Client: The target is an ArnR1-like winged helix-turn-helix domain-containing protein from Hadesarchaea archaeon: MAVRDVIRWLGESEHAKKVFEEIGKGRIGAMELGKSLGMKWWLLRHILEELKEEGLVTEEEDGYVLTQKGEEVREILGSLEKVKEV

My starting minibinder is: HLTTRERDELADIASHVGVVGLAAKRGISLEEADDIIQDAYNEAVDEAQKAMPDASTGAREDEALLRFIEKVARLLSQ

Predicted starting complex, target first:
Amino acid sequence: MAVRDVIRWLGESEHAKKVFEEIGKGRIGAMELGKSLGMKWWLLRHILEELKEEGLVTEEEDGYVLTQKGEEVREILGSLEKVKEV
Amino acid sequence: HLTTRERDELADIASHVGVVGLAAKRGISLEEADDIIQDAYNEAVDEAQKAMPDASTGAREDEALLRFIEKVARLLSQ
Repeated sequence: MAVRDVIRWLGESEHAKKVFEEIGKGRIGAMELGKSLGMKWWLLRHILEELKEEGLVTEEEDGYVLTQKGEEVREILGSLEKVKEV
Repeated sequence: HLTTRERDELADIASHVGVVGLAAKRGISLEEADDIIQDAYNEAVDEAQKAMPDASTGAREDEALLRFIEKVARLLSQ
């Protein structure tokens, strides 16, 4: 999926955006992620698979982190939110 | 030590076994059982975070998983 389509998808999926943004704050495991967001385990697992399929996050030996593509998307989202706030 | 994939797979299994087993044992809906299992999950994470505030991500997740499995086993034994 192109970066523009990913941005649209995250804007349309509240849960996917929350998960993506939380991983963007730093390395985190799935159990802590679900607790932090108050998200049911089955829903979180589904979202994590979608984020992995889009190449935005990856499993490392010690948790989840953003990929390079994920970091680029995060920067774009941050820039768009600044424009909206102004 | 467990990898992120192994840990998440075990959590999936414990959650599924817990929900199905609890619903069958207590004669409650899968939704009610899922809520109870989710509470056990959240308690396990909270306890691990309080016990190991300075641990690595993986170590704290391992502890949370072990506590979750113990809670599920206790629920299924009652």

Where does it sit?

Consultant: Its three helices cover the target's helical residues Met31, Glu32, Lys35, Trp41 and Arg45, nearby loop residues including Lys40, and the strands and turn from Glu59 to Tyr64. All structures and binding outcomes here are computer predictions, not measurements. Each step is compared with the parent, the best design so far.

Client: Is binding better or worse with glutamine 38 to arginine, serine 56 to lysine, alanine 59 to leucine and alanine 64 to aspartate?

Consultant: Far worse, most likely, and no reliable complex emerges. Arg38 may repel the target's Lys40, or Asp64 may sit badly against its Met31, but neither swap is isolated.

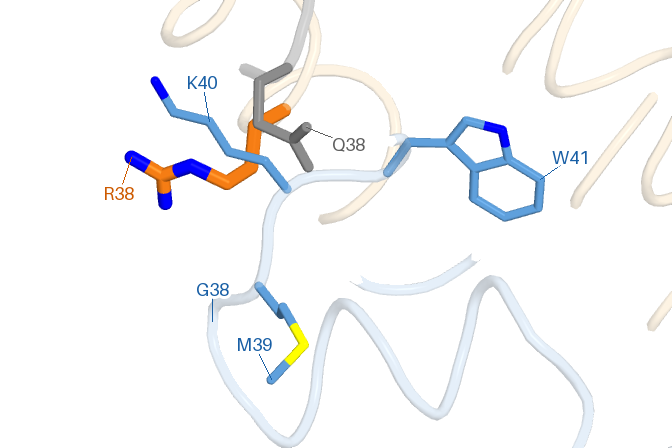
Glutamine 38 to arginine near target Lys40 and Trp41, with the old side chain gray, the new orange and target residues blue. Here and below, any dashes link polar atoms that lie close in one sampled model; the discussion ignores those that don't recur across predictions.

Client: True or false: aspartate 46 to asparagine binds less tightly than the parent.

Consultant: False; predicted binding is roughly equal. Either residue only grazes the target's Lys35, so the charge seems to matter little. The parent stays.

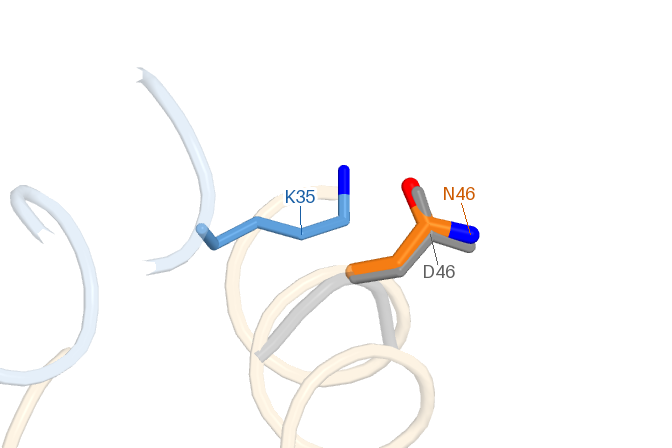
Aspartate 46 to asparagine beside target Lys35.

Client: Evaluate aspartate 12 to asparagine, aspartate 34 to glutamate, glutamine 49 to glycine and serine 56 to alanine.

Consultant: Predicted affinity falls sharply. Neutral Asn12 loses the salt bridge to target Arg45 and the hydrogen bond to Trp41. Positions 34 and 49 also release target Lys40 and Glu32, so the cost may be shared.

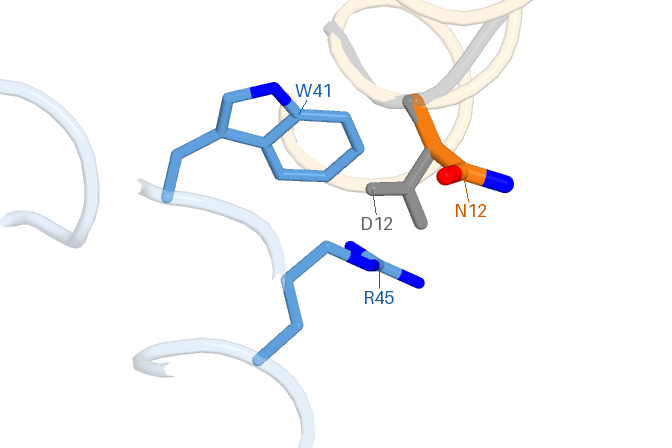
Aspartate 12 to asparagine beside target Trp41 and Arg45.

Client: How would threonine 4 to serine change the interaction?

Consultant: It is predicted to weaken it. Thr4, in the first helix, rests against target Glu59, Gly63 and Tyr64 and hydrogen-bonds to the nearby backbone. Serine, a methyl group smaller, makes only a backbone bond to target Glu61. The lost fit may explain the drop.

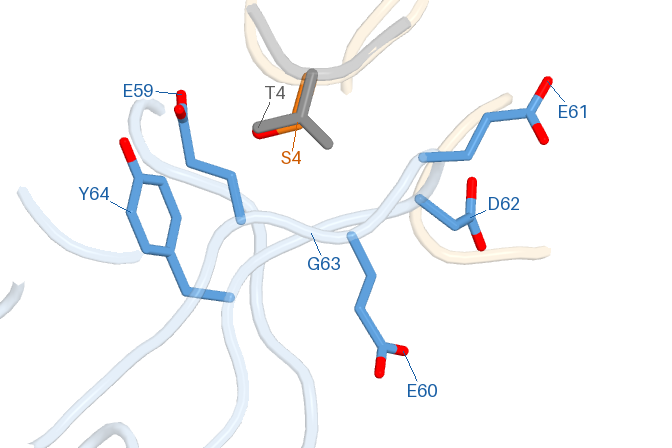
Threonine 4 to serine beside target Glu59 through Tyr64.

Client: Is aspartate 8 to tryptophan better or worse?

Consultant: Far worse, most likely. The large ring touches more of the target, including Leu48 and Glu49, but gives up a salt bridge to Arg45 and a hydrogen bond to Tyr64. The binder's second helix loses backbone bonds too, suggesting that the bulk disturbs its seating.

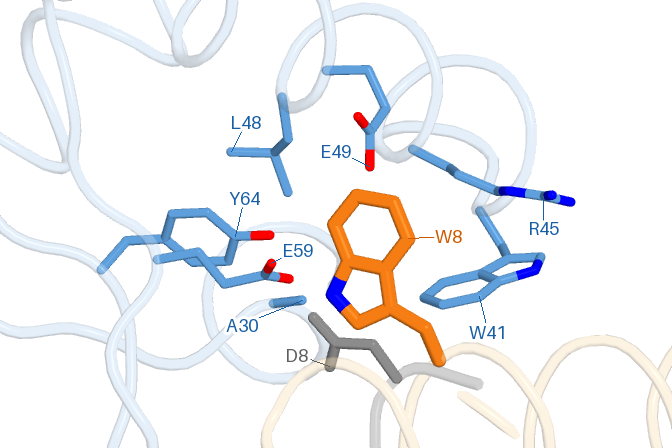
Aspartate 8 to tryptophan near target Trp41, Arg45 and Tyr64.

Client: True or false: serine 15 to phenylalanine binds less tightly.

Consultant: False; it is predicted to bind more tightly. Ser15, in the first helix, scarcely reaches target Trp41, whereas phenylalanine lies against it, plausibly burying exposed hydrophobic surface. This becomes the parent.

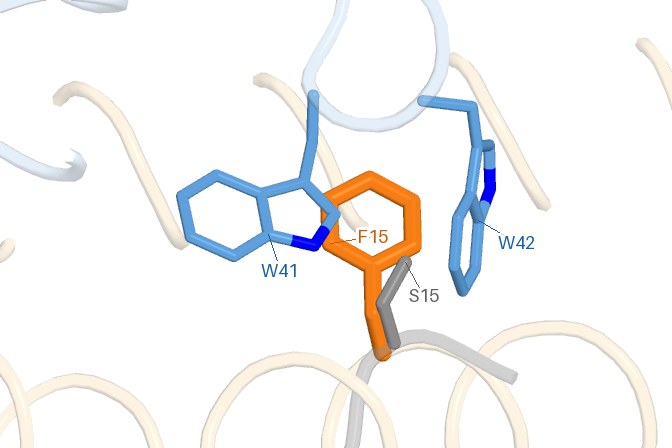
Serine 15 to phenylalanine beside target Trp41 and Trp42.

Client: Evaluate glutamate 61 to aspartate on the binder.

Consultant: Predicted affinity increases. This third-helix residue keeps its hydrogen bonds to the backbone of target Met31 and Glu32 and adds Ala30. Carboxylates suit the exposed amides at a helix's start. The shorter side chain may also seat its neighbors better, since binder Ser56 and Thr57 gain bonds to target Asp62 and Gly29. Asp61 joins Phe15 in the parent.

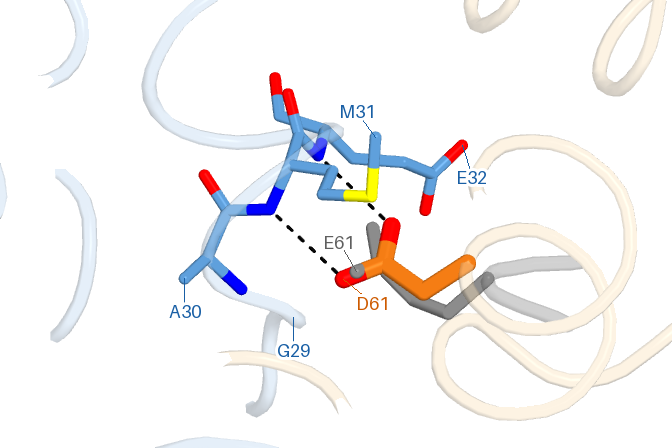
Binder glutamate 61 to aspartate beside target Gly29 through Glu32.

Client: How would phenylalanine 15 to methionine change things?

Consultant: It likely wouldn't change binding. In this parent, Phe15 touches target Trp41 and Trp42, and methionine does too, so an aromatic ring seems optional. Phe15 stays.

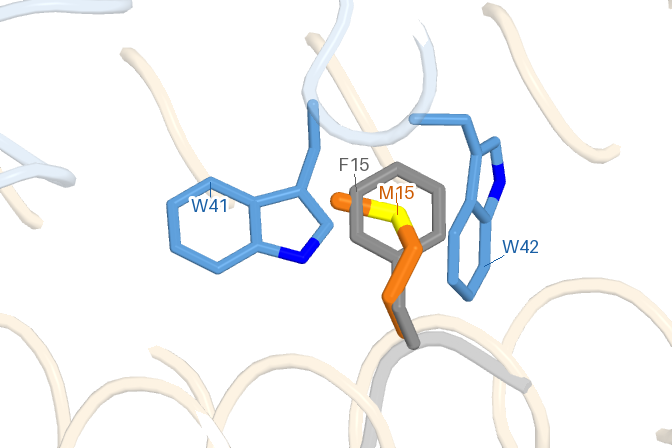
Phenylalanine 15 to methionine beside target Trp41 and Trp42.

Client: Is binding better or worse with leucine 2 to lysine, alanine 59 to isoleucine, arginine 60 to serine and aspartate 61 to asparagine?

Consultant: Worse, most likely. Ser60 trades a salt bridge with target Glu32 for a hydrogen bond, and Asn61 loses the bond to Ala30. Either could contribute; the other two positions hardly meet the target.

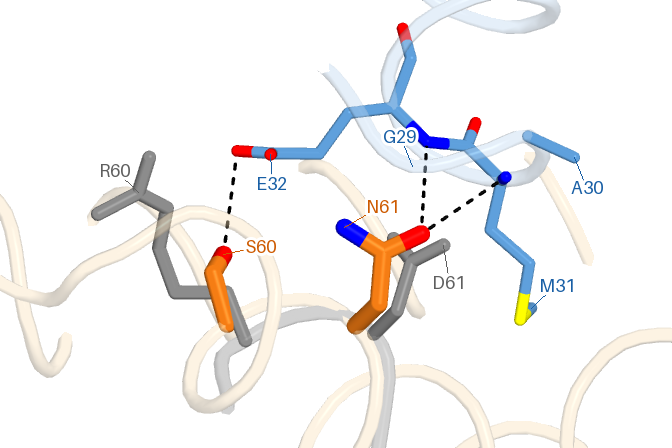
Aspartate 61 to asparagine and arginine 60 to serine beside target Gly29 through Glu32.

Client: True or false: threonine 4 to serine, phenylalanine 15 to tyrosine, tyrosine 41 to leucine and aspartate 61 to glutamate together bind less tightly.

Consultant: False; predicted binding is roughly equal, and the parent stays. Tyr15 still covers target Trp41, and Leu41 keeps touching Met31 and Trp41. Ser4 and Glu61 each fared less well earlier, so something may compensate, but the contacts don't reveal what.

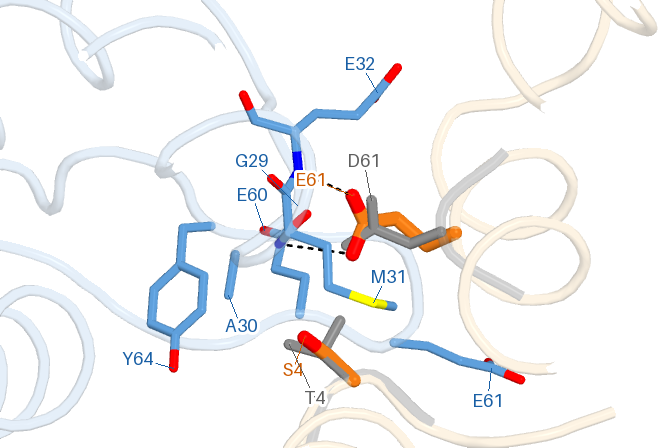
Aspartate 61 to glutamate and threonine 4 to serine, with target Gly29 through Glu32, Glu60, Glu61 and Tyr64.

Client: Evaluate threonine 57 to tyrosine.

Consultant: Predicted affinity drops steeply. Thr57, early in the third helix, hydrogen-bonds to target Glu32 and the Gly29 backbone. Tyrosine still touches target Arg27 and Ile28 but makes neither bond, and its neighbors let go of Asp62. The ring is probably too bulky.

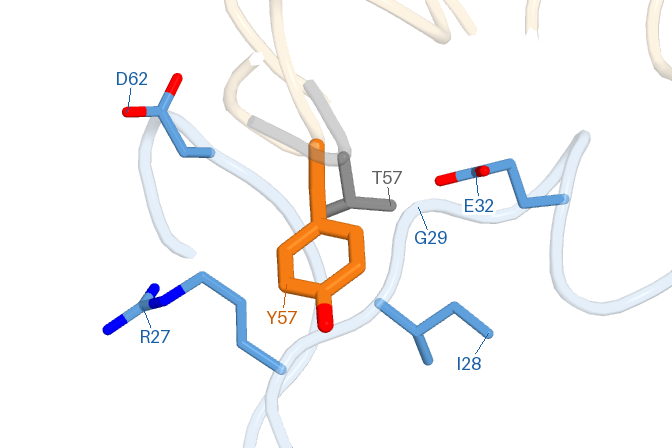
Threonine 57 to tyrosine among target Arg27, Ile28, Gly29, Glu32 and Asp62.

Client: How would aspartate 12 to lysine, phenylalanine 15 to tryptophan, glutamine 49 to alanine and serine 56 to isoleucine change the interaction?

Consultant: They are predicted to weaken it greatly, leaving no dependable binding arrangement. Lys12 would face target Arg45 with a like charge, while Ala49 and Ile56 lack the polar groups that held Glu32 and Asp62. The effects can't be separated.

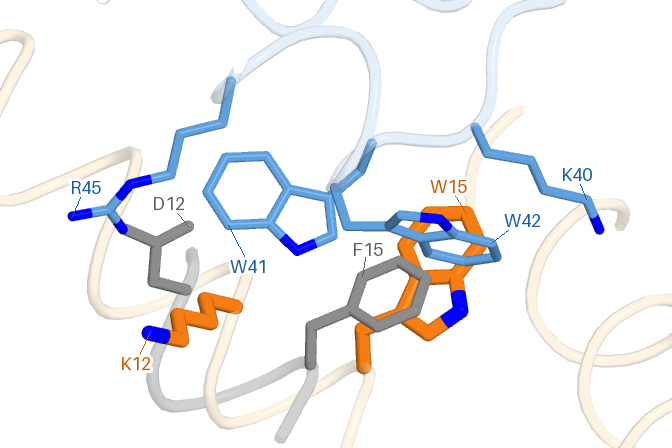
Aspartate 12 to lysine and phenylalanine 15 to tryptophan near target Lys40, Trp41, Trp42 and Arg45.

Client: Is phenylalanine 15 to tryptophan alone better or worse?

Consultant: Worse, most likely, though less severely. It keeps target Trp41 but loses Trp42. The double ring may fit less well than phenylalanine or methionine.

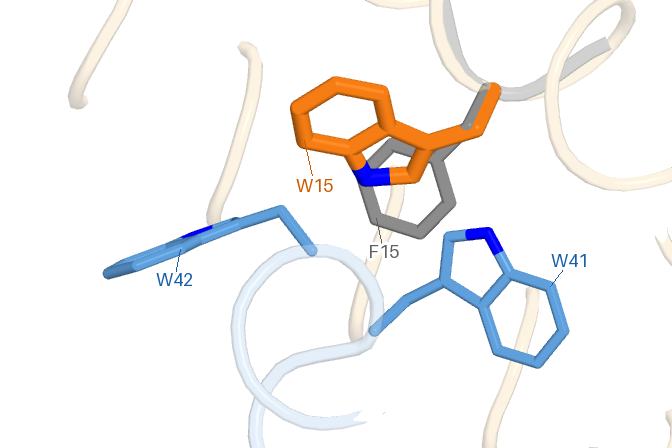
Phenylalanine 15 to tryptophan beside target Trp41 and Trp42.

Client: True or false: threonine 4 to alanine, histidine 16 to alanine, glutamine 38 to asparagine and tyrosine 41 to leucine together bind less tightly.

Consultant: False; they are predicted to bind more tightly, and all four enter the parent. Ala4 keeps touching target Gly63, Asn38 adds contact with Lys40, and Leu41 stays against Met31 and Trp41, while Ala16 leaves Trp42. Binder Arg7 also gains a bond to the target's Asp62 backbone. Smaller side chains may let the helices settle better, but no single swap earns the credit.

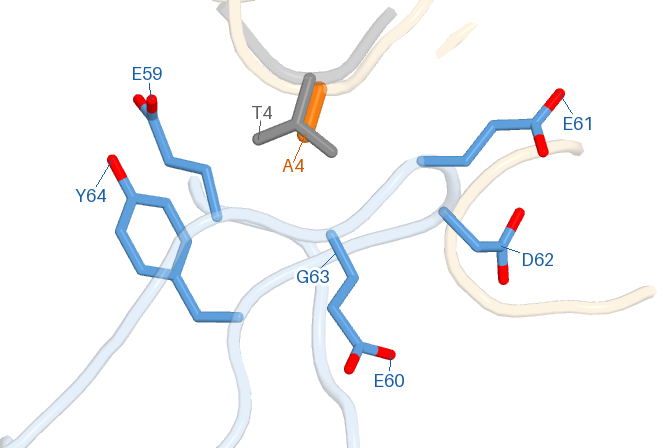
Threonine 4 to alanine beside target Glu59 through Tyr64.

Client: Evaluate threonine 57 to glutamate.

Consultant: Predicted affinity decreases. Threonine's packing and hydrogen bonds vanish, and a negative charge arrives near target Glu32. As with tyrosine, a larger residue seems unable to reproduce threonine's fit.

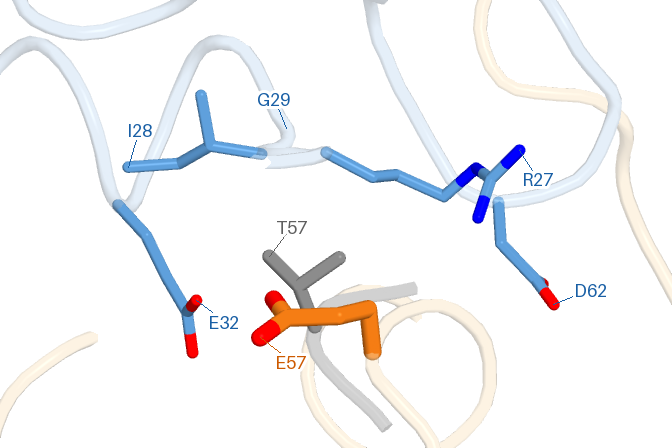
Threonine 57 to glutamate among target Arg27, Ile28, Gly29, Glu32 and Asp62.

Client: How would alanine 4 to arginine change the interaction?

Consultant: It likely wouldn't change it. Arginine lies along the target's acidic Glu59 and Glu61, but binder Asp8 loses its salt bridge to Arg45 and Ala11 leaves Trp41. Gains and losses may cancel. Ala4 stays.

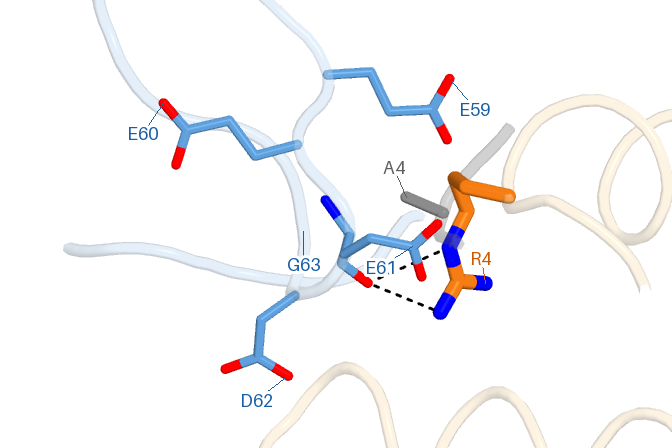
Alanine 4 to arginine beside target Glu59 through Gly63.

Client: Is binding better or worse with alanine 4 to arginine, phenylalanine 15 to methionine, leucine 41 to methionine and aspartate 61 to glutamate?

Consultant: Worse, most likely. Both methionines preserve their hydrophobic contacts, and binder Glu61 keeps all of aspartate's backbone bonds. However, binder Ser56 and Thr57 lose the bonds that arrived with Asp61. That hints at side-chain length mattering at 61, without isolating it.

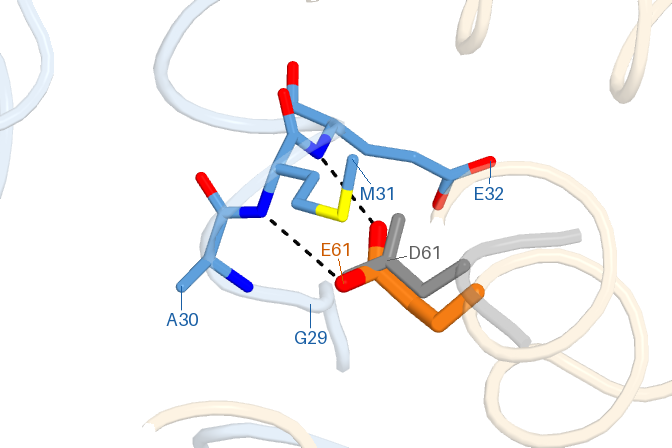
Aspartate 61 to glutamate beside target Gly29 through Glu32.

Client: Which design is best overall?

Consultant: The one carrying Ala4, Phe15, Ala16, Asn38, Leu41 and Asp61, predicted with a confident interface to bind far better than the start: HLTARERDELADIAFAVGVVGLAAKRGISLEEADDIINDALNEAVDEAQKAMPDASTGARDDEALLRFIEKVARLLSQ

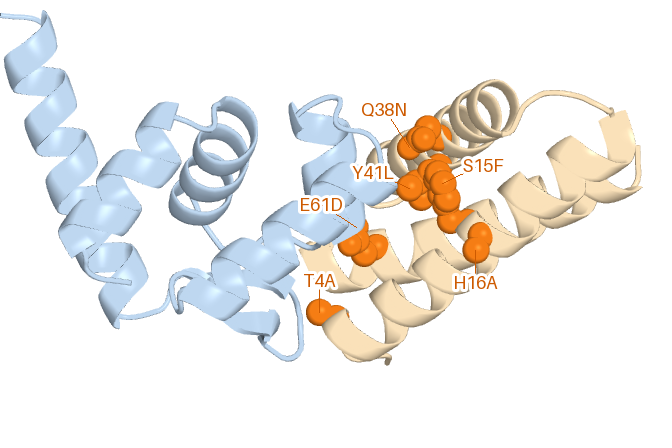
The final complex, with the target pale blue, the binder pale orange and side chains that differ from the start as orange spheres.

Client: What does this target want from a binder?

Consultant: The predictions favor hydrophobic cover for its Trp41 and Met31: phenylalanine or methionine at binder position 15, supported by Leu41, Val45 and Leu65. They favor Asp8 and Asp12 facing its Arg45, Asp61 at the helix start around its Ala30, and small, polar Thr57 beside its Gly29. Binder Gln49, Ser56 and Arg60 supply polar partners for target Glu32 and Asp62, though they were changed only in groups. Position 4 accommodates alanine or arginine, and 46 aspartate or asparagine.

They disfavor tryptophan at 8 or 15, tyrosine or glutamate at 57 and, less certainly, serine at 4, losing the acid at 12, or placing positive charges against the target's Lys40 and Arg45.